Researcher: The target is a putative PemK protein from Actinomycetes, possibly just one domain of it, and the binder is an antibody Fv.

Target: MIRGAVYRVDLGEARRGHEQRSRRYGLVLSPTDMAWSVATIVPTSTRAQPAVFRPEIELGGVPTRFLVDQLRSIDVRFLHGEPAYFLHREEFEEVEVAVSRYLGL

Starting design: VH: EVKLVESGGGLVQPGGSLKLSCAASGITISGYRMSWVRQTPEKRLEWVAYIRSSTNKKYYPDTVKGRFTISRDNAKNSLYLQMSSLRSEDTAMYYCARDVQSERGGWGMDVWGAGTTVTVSS VL: DIQMTQSPSSLSASLGGKVTITCKASQDISKAVAWYQHKPGKGPRLLIQYISKLAPDIPSRFTGSGSGRDYSFSISNLEPEDIAIYYCLQYYYGYTFGGGTQLEIK

Backbone model:
């Protein structure tokens, strides 16, 4: 998994609800060269409520909120194998700042 | 068909100013990130600015920061590059480009204009 | 800033042949590499994104590969239309182009 890349996330529970109709992606924050079965991600949504800890960045031209308040670790098997999107470094820094502030770091 | 046409290039003395335009057809540019890239006489390509689609945030490399301003006019479907304090090293062919991120493709400038020439000489 | 060192600066090859161009990044760029073709009087043309993914309508004789800091691009079955300057681009942190490679066909 590549830090700063956005992967398509396929969680079993998400298949039953309204989440199947919204784009579901996760931005990987965990280090690229870690050989673990778990990655730390920031989930995304096009429909989530706005908040100061939810930076809005386009993915493929679509305004998308990065849900820092839902930061989590997931099994890498739920991340599709190749990146769907890369953030530009400036955009990734916006998310990193939001994560740091949300966590009080 | 998406088409980008640059204009406004010319000869200018060092310290001068010039405004480049890029007229778009086949798309509304408000939906896309747009970039300016230049090719120097030595055939080097250098990115010089981009503007985001949803927030109009603007980004520049240090070489032009503070001297160049990218902007867009959605009503005219046009992109601009205001250049000031021009230097001889700003001499180049300037291109506008649609800067897209495709799923599984990464970033790419997939539509470019044919360019407009800026010459800065005394 | 990430530097992209592109080699060689010029190439000469025969029709129907194969050429390979390399780019080395100053740091690991996690496959965030694209390749462009540029001909006089036209804008650059996107050929390949994410090291090996062909842009629309680009023939499969254009190929790319690499990882980490080391990336390569090849053209097989060279045609006269392939006379151009070729550039790598990293998009991992900002945009940085390689220095370019002029391809000539003898």
């Amino acid at each position: 998994m590549i830090r700063g890349a956005v992967y398509r996330v396929d969680l079993g529970e998400a298949r039953r609800g309204h989440e199947q109709r919204s784009r579901r992606y996760g931005l990987v924050l965990s280090p690229t060269d870690m050989a673990w079965s778990v990655a730390t991600i920031v989930p995304t949504s096009t429909r989530a409520q706005p908040a100061v800890f939810r930076p809005e960045i386009e993915l493929g031209g679509v305004p998308t909120r990065f849900l820092v308040d839902q930061l989590r670790s997931i099994d890498v098997r739920f991340l599709h194998g190749e990146p769907a999107y890369f953030l530009h470094r400036e955009e990734f820094e916006e998310v990193e700042v939001a994560v740091s502030r949300y966590l009080g770091l | 068909e998406v088409k980008l046409v640059e204009s406004g290039g010319g000869l200018v003395q060092p310290g001068g100013s010039l405004k480049l335009s890029c007229a778009a057809s086949g798309i509304t540019i408000s939906g896309y990130r747009m970039s300016w890239v230049r090719q120097t006489p030595e055939k080097r390509l250098e990115w010089v600015a981009y503007i985001r689609s949803s927030t109009n945030k603007k980004y520049y490399p240090d070489t032009v920061k503070g001297r160049f301003t990218i902007s867009r006019d959605n009503a005219k479907n046009s992109l601009y590059l205001q250049m000031s304090s021009l230097r001889s090293e700003d001499t180049a062919m300037y291109y506008c480009a649609r800067d897209v991120q495709s799923e599984r493709g990464g970033w790419g400038m997939d539509v470019w204009g044919a360019g407009t020439t800026v010459t800065v000489s005394s | 800033d990430i530097q992209m060192t592109q080699s060689p600066s010029s190439l000469s090859a025969s029709l129907g042949g194969k050429v390979t161009i390399t780019c080395k990044a100053s740091q690991d760029i996690s496959k965030a590499v694209a390749w462009y073709q540029h001909k006089p009087g036209k804008g650059p043309r996107l050929l390949i994104q994410y090291i090996s993914k062909l842009a629309p309508d680009i023939p499969s004789r254009f190929t790319g590969s690499g990882s980490g800091r080391d990336y390569s691009f090849s053209i097989s079955n060279l045609e006269p239309e392939d006379i151009a300057i070729y550039y790598c681009l990293q998009y991992y942190y900002g945009y940085t182009f390689g220095g370019g490679t002029q391809l000539e066909i003898k």

Where does the antibody sit?

Modeller: It covers the target's Ala84 to His88 loop, the following helix through Glu94, and a strand carrying Glu58. Numbering is sequential along each chain. The structures are computed, so every effect on binding is a prediction rather than a measurement.

Researcher: Light-chain Tyr93, in CDR-L3, rests against the target's Arg89. What does Tyr93Glu do?

Modeller: Predicted binding is essentially unchanged. Glutamate keeps that contact and adds a salt bridge, which may only make up for losing the ring. The starting design remains the current lead.

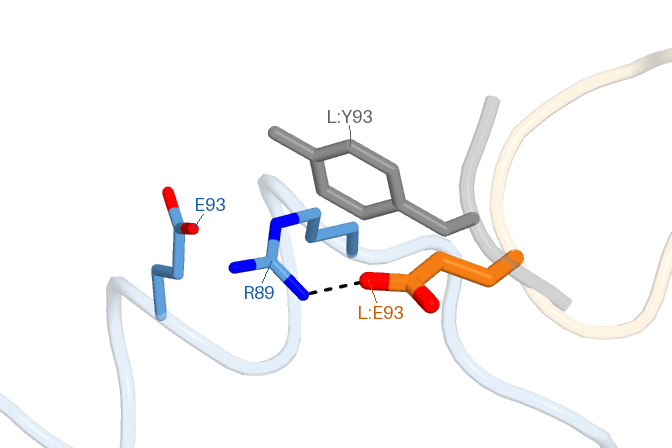
Light-chain Tyr93Glu near Arg89 and Glu93, with the old side chain gray, the new one orange and target residues blue. These views use one predicted model apiece and draw its polar contacts as dashes; the text goes by what most predictions agree on, which may be fewer bonds.

Researcher: Heavy-chain Ser102, in CDR-H3, grazes the target's Ala84 and Tyr85. What about Ser102Leu?

Modeller: That variant is less likely to bind, by the model. It has no dependable pose, so crowding by the longer side chain is only a guess.

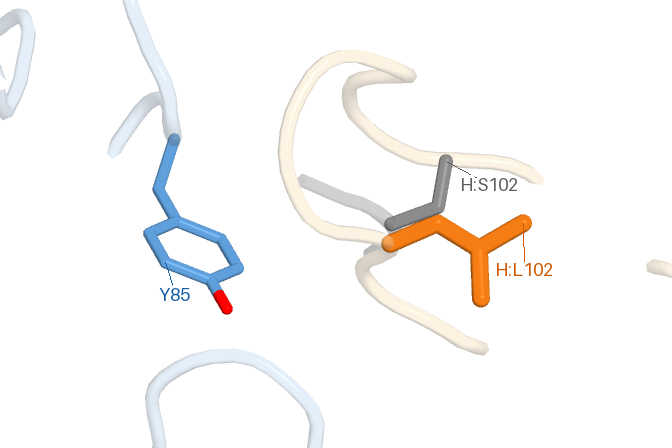
Heavy-chain Ser102Leu beside the target's Tyr85.

Researcher: And heavy-chain Gly31Phe, where CDR-H1 just brushes the target's Gly61?

Modeller: The prediction hardly moves. The ring finds no lasting partner on the target, so the lead stands.

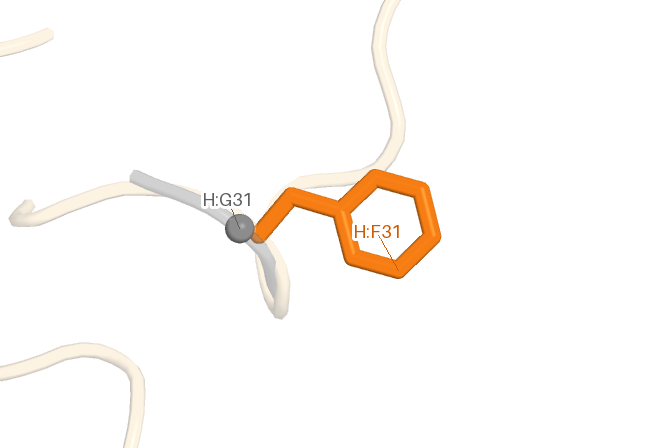
Heavy-chain Gly31Phe, with no target residue close enough to draw.

Researcher: Heavy-chain Arg52, in CDR-H2, forms salt bridges with the target's Glu58 and Glu94 and hydrogen-bonds to its Glu56 backbone. How does Arg52Ile fare?

Modeller: It is predicted to diminish binding. The pose is uncertain, but isoleucine has neither the charge nor the hydrogen-bond donors that this acidic patch appears to need.

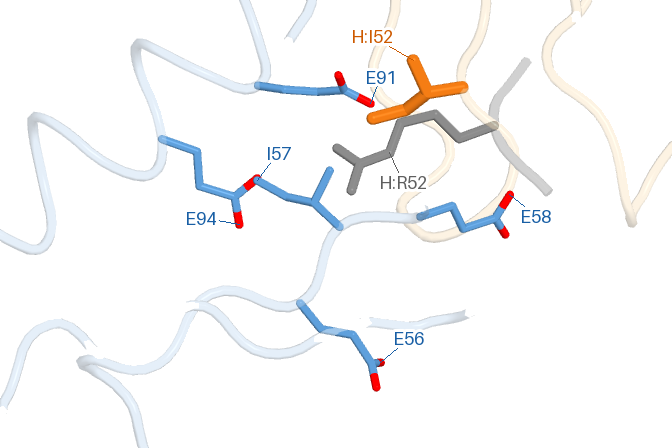
Heavy-chain Arg52Ile among the target's Glu56, Glu58, Glu91 and Glu94.

Researcher: Back at heavy-chain Gly31, with its faint touch on the target's Gly61, what does Gly31Glu do?

Modeller: Binding is predicted to stay level, so the lead is unchanged. Glutamate makes no steady contact, and heavy-chain Arg33 stops packing against the target's His88. Position 31 seems to lie outside the working interface.

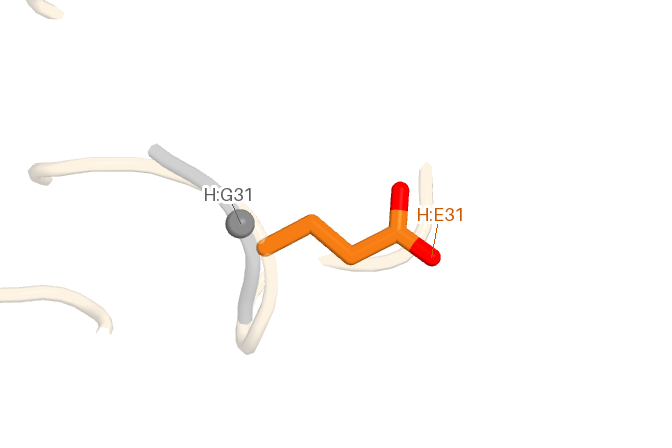
Heavy-chain Gly31Glu, with no target residue within drawing range.

Researcher: Light-chain Ser30, in CDR-L1, lies against the target's Ile2. What about Ser30Tyr?

Modeller: This mutation is predicted to boost binding, and the variant becomes the current lead. Tyrosine keeps the Ile2 contact and also reaches the target's Thr32, probably burying surface that serine is too short to cover.

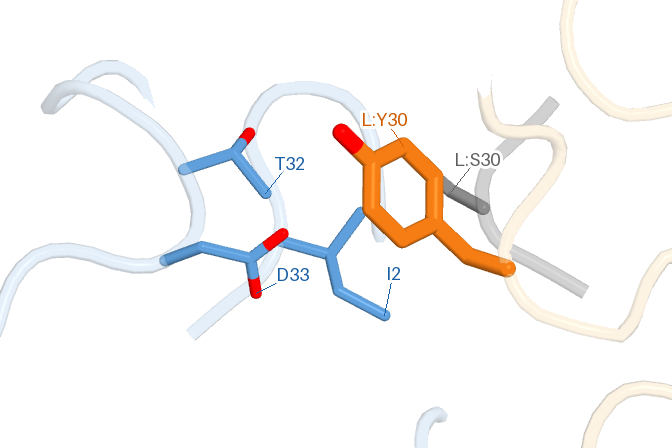
Light-chain Ser30Tyr with the target's Ile2, Thr32 and Asp33.

Researcher: Heavy-chain Lys57, in CDR-H2, lies along the target's Glu94 and forms a salt bridge with it. And Lys57His?

Modeller: By the model, it is less likely to bind than the current lead. Histidine holds no steady contact, presumably because it is shorter and mostly uncharged.

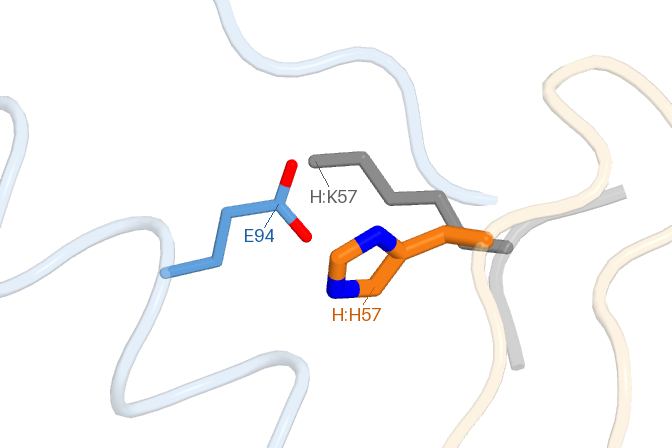
Heavy-chain Lys57His near the target's Glu94.

Researcher: Light-chain Tyr92, in CDR-L3, packs against the target's Ile2 and Phe86 and hydrogen-bonds to its Arg3 backbone. What happens with Tyr92Gly?

Modeller: Predicted binding diminishes sharply, and no reliable pose emerges. Removing the ring probably leaves a gap between hydrophobic target residues, and glycine may also loosen the loop.

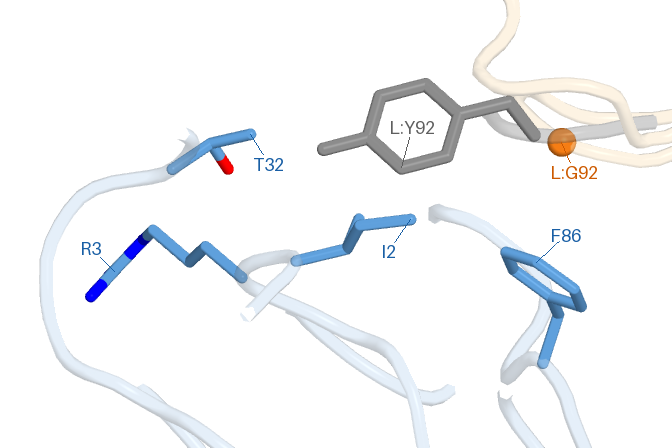
Light-chain Tyr92Gly with the target's Ile2, Arg3, Thr32 and Phe86.

Researcher: Heavy-chain Gln101, in CDR-H3, hydrogen-bonds to the target's backbone at Gly60 and Phe86 and leans on its Tyr85. What about Gln101Tyr?

Modeller: The variant is far less likely to bind, by the model, and cannot be placed with confidence. A rigid ring probably cannot mimic the slim amide bridging those stretches of backbone.

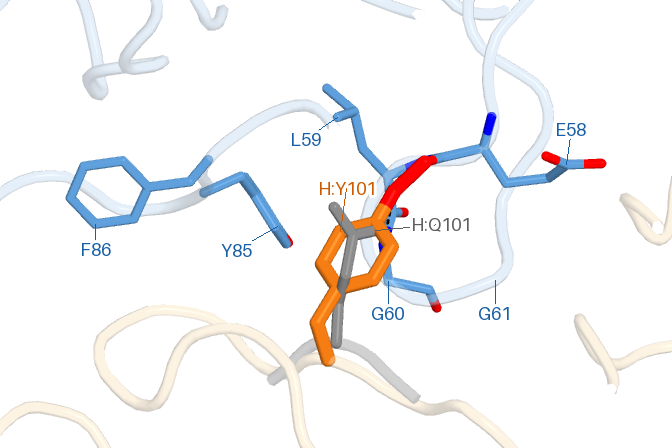
Heavy-chain Gln101Tyr with the target's Gly60, Tyr85 and Phe86.

Researcher: Heavy-chain Glu103, also in CDR-H3, makes a salt bridge to the target's Arg8, hydrogen-bonds to Tyr25, and touches Ala84 and Tyr85. What does Glu103Lys do?

Modeller: It is predicted to diminish binding. Lysine retains only the Tyr85 contact, and heavy-chain Arg104 loses its backbone hydrogen bond to the target's Ala84. A positive charge likely suits the neighborhood of Arg8 poorly.

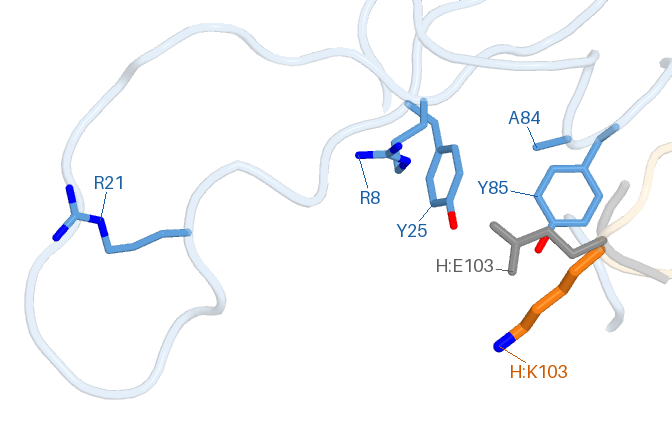
Heavy-chain Glu103Lys with the target's Arg8, Tyr25, Ala84 and Tyr85.

Researcher: Heavy-chain Ser54, in CDR-H2, sits against the target's Glu58, hydrogen-bonding through both backbone and hydroxyl. How does Ser54Gly do?

Modeller: The model makes it less likely to bind. Only the backbone bond survives, which suggests the serine side chain helps hold Glu58.

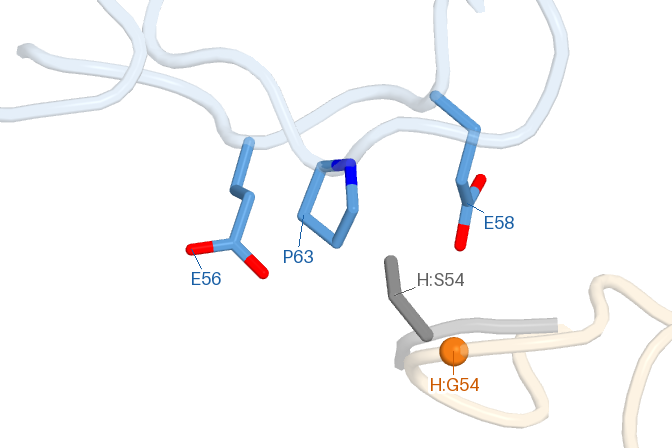
Heavy-chain Ser54Gly with the target's Glu56, Glu58 and Pro63.

Researcher: And heavy-chain Ser54Thr, at that same contact with Glu58?

Modeller: This too is predicted to diminish binding. Threonine keeps the hydrogen bonds and adds contact with the target's Pro63, while heavy-chain Lys57 stops packing against the target's Glu94. The contacts give no clear explanation, but a hydroxyl alone seems insufficient.

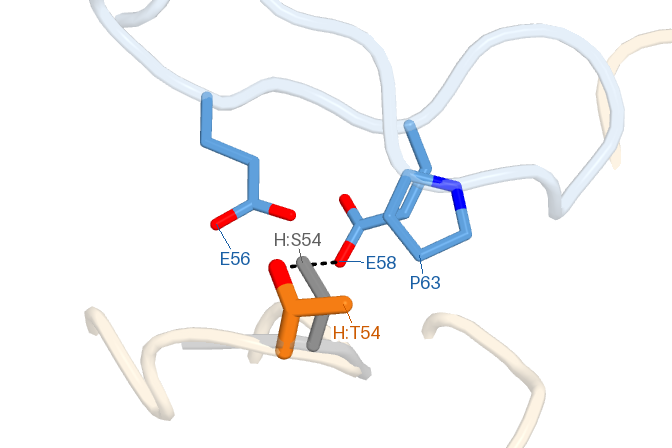
Heavy-chain Ser54Thr with the target's Glu56, Glu58 and Pro63.

Researcher: The lead's light-chain Tyr30 covers the target's Ile2 and Thr32. What about Tyr30Arg?

Modeller: It is less likely to bind, by the model, and its pose is unsettled. This patch may prefer a broad ring to a flexible, charged chain, so tyrosine stays.

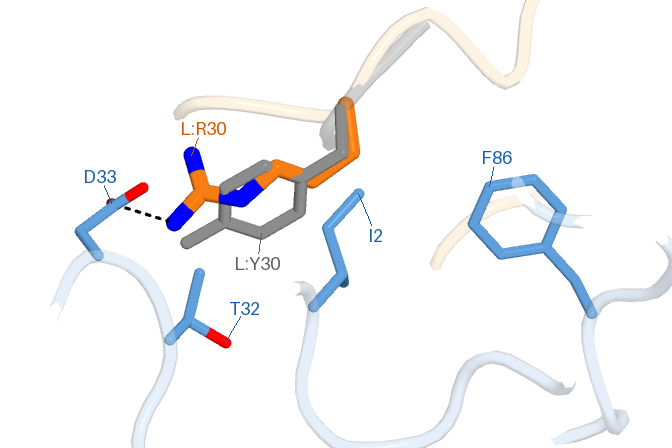
Light-chain Tyr30Arg with the target's Ile2, Thr32, Asp33 and Phe86.

Researcher: Light-chain Ala32, in CDR-L1, packs against the target's Phe86. And Ala32Ser?

Modeller: Predicted binding is about the same, and the lead keeps alanine. Serine only skims Phe86. Heavy-chain Arg52 gains a salt bridge to the target's Glu91 while heavy-chain Lys57 loses its packing against Glu94, so the shifts may cancel.

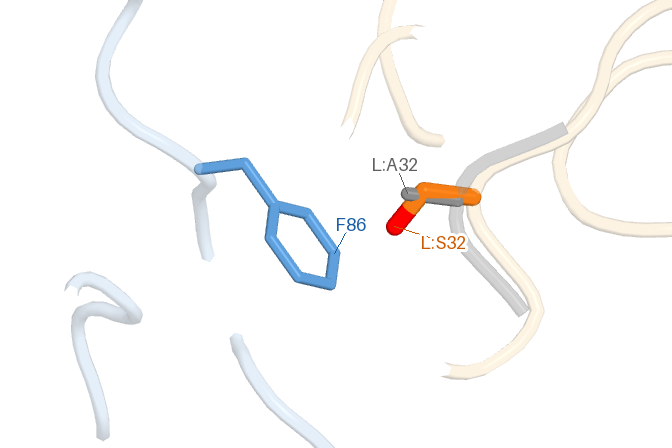
Light-chain Ala32Ser beside the target's Phe86.

Researcher: Light-chain Tyr91, in CDR-L3, makes only glancing contact with the target's Phe86. What does Tyr91Ser do?

Modeller: It is predicted to diminish binding, with no trustworthy pose. So slight a contact hardly explains that; the ring may support the surrounding loops.

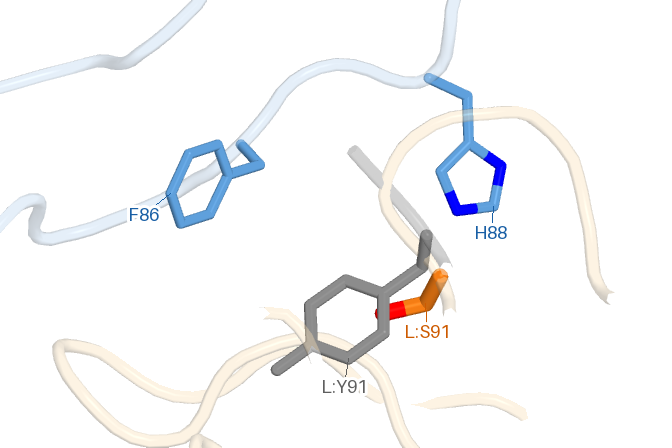
Light-chain Tyr91Ser with the target's Phe86 and His88.

Researcher: Returning to heavy-chain Ser102, at the fringe of the target's Ala84 and Tyr85, what about Ser102Thr?

Modeller: This variant is more likely to bind, by the model, and becomes the current lead. Threonine's contacts are just as faint, so they don't account for the gain. Elsewhere, light-chain Asp28 no longer sits near the target's like-charged Asp33, and heavy-chain Lys57 loses its packing against Glu94. A small branched residue may steady the loop where leucine is too large.

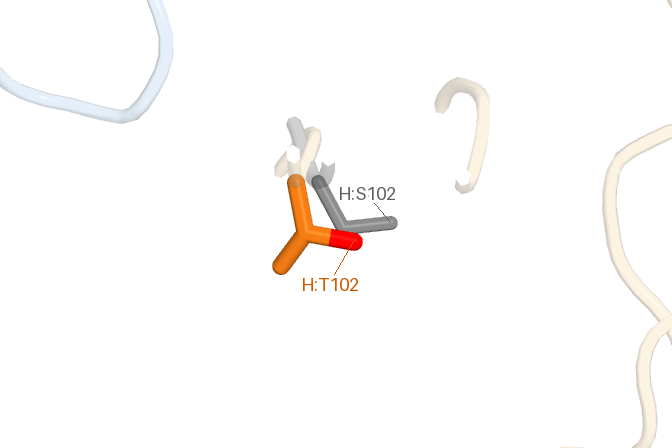
Heavy-chain Ser102Thr, with no target residue near enough to show.

Researcher: In this lead, heavy-chain Glu103 still pairs with the target's Arg8, hydrogen-bonds to Tyr25, and packs against Tyr25, Ala84 and Tyr85. And Glu103Pro?

Modeller: It is predicted to diminish binding greatly. Proline loses the polar contacts and merely brushes Ala84 and Tyr85. New contacts from CDR-H2 do not compensate. As with lysine, losing the carboxylate probably matters, and proline may also distort the loop.

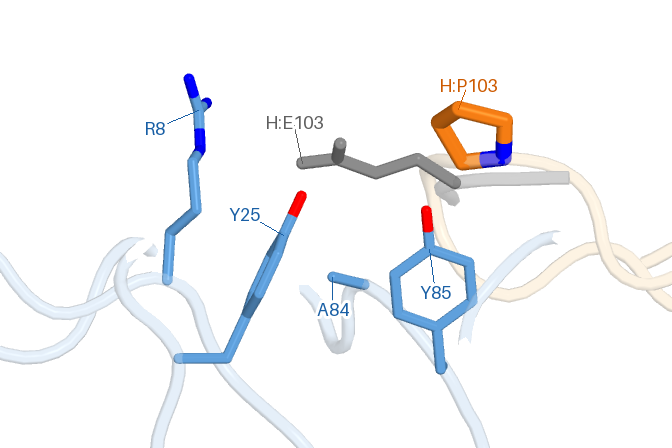
Heavy-chain Glu103Pro with the target's Arg8, Tyr25, Ala84 and Tyr85.

Researcher: Heavy-chain Trp107, in CDR-H3, hydrogen-bonds to the backbone of the target's Phe86. What does Trp107Leu do?

Modeller: The variant is far more likely to bind, by the model, and takes the lead. Leucine gives up that bond but packs against Phe86 and His88. Heavy-chain Arg33 now engages the target's Glu58 through a salt bridge, a backbone hydrogen bond and packing. Heavy-chain Arg104 is no longer near the target's like-charged Arg8, though heavy-chain Glu103 loses some packing. The smaller side chain may let the interface settle more closely.

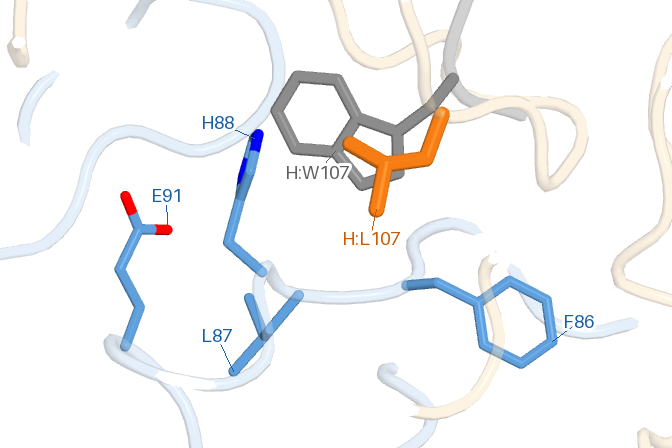
Heavy-chain Trp107Leu with the target's Phe86, Leu87, His88 and Glu91.

Researcher: Which design comes out best overall?

Modeller: The one carrying light-chain Ser30Tyr and heavy-chain Ser102Thr/Trp107Leu. It is far more likely to bind than the starting design, by the model, and its interface is predicted with confidence.

Final design: VH: EVKLVESGGGLVQPGGSLKLSCAASGITISGYRMSWVRQTPEKRLEWVAYIRSSTNKKYYPDTVKGRFTISRDNAKNSLYLQMSSLRSEDTAMYYCARDVQTERGGLGMDVWGAGTTVTVSS VL: DIQMTQSPSSLSASLGGKVTITCKASQDIYKAVAWYQHKPGKGPRLLIQYISKLAPDIPSRFTGSGSGRDYSFSISNLEPEDIAIYYCLQYYYGYTFGGGTQLEIK

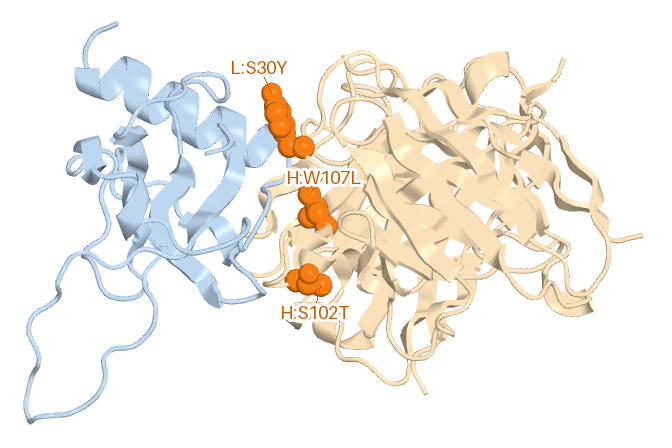
The final complex, with the target pale blue, the binder pale orange and the side chains that differ from the start as orange spheres.

Researcher: What does this target want from a binder?

Modeller: The predictions favor positive side chains facing its Glu58, Glu91 and Glu94, supplied by heavy-chain Arg33, Arg52 and Lys57, with heavy-chain Ser54 also holding Glu58. They favor an acid at heavy-chain 103 for the target's Arg8, and glutamine at heavy-chain 101 to bond with the target's backbone. Around the target's Ile2, Phe86 and His88, they favor tyrosines at light-chain 30, 91 and 92 and leucine at heavy-chain 107. Threonine does best of the residues tried at heavy-chain 102.

They argue against removing or reversing the charges at heavy-chain 52, 57 and 103, stripping those light-chain rings, or putting bulky side chains at heavy-chain 101, 102 or 107. Even a mild substitution at heavy-chain 54 costs predicted binding, while the mutations at heavy-chain 31 and light-chain 32 and 93 offer no clear gain.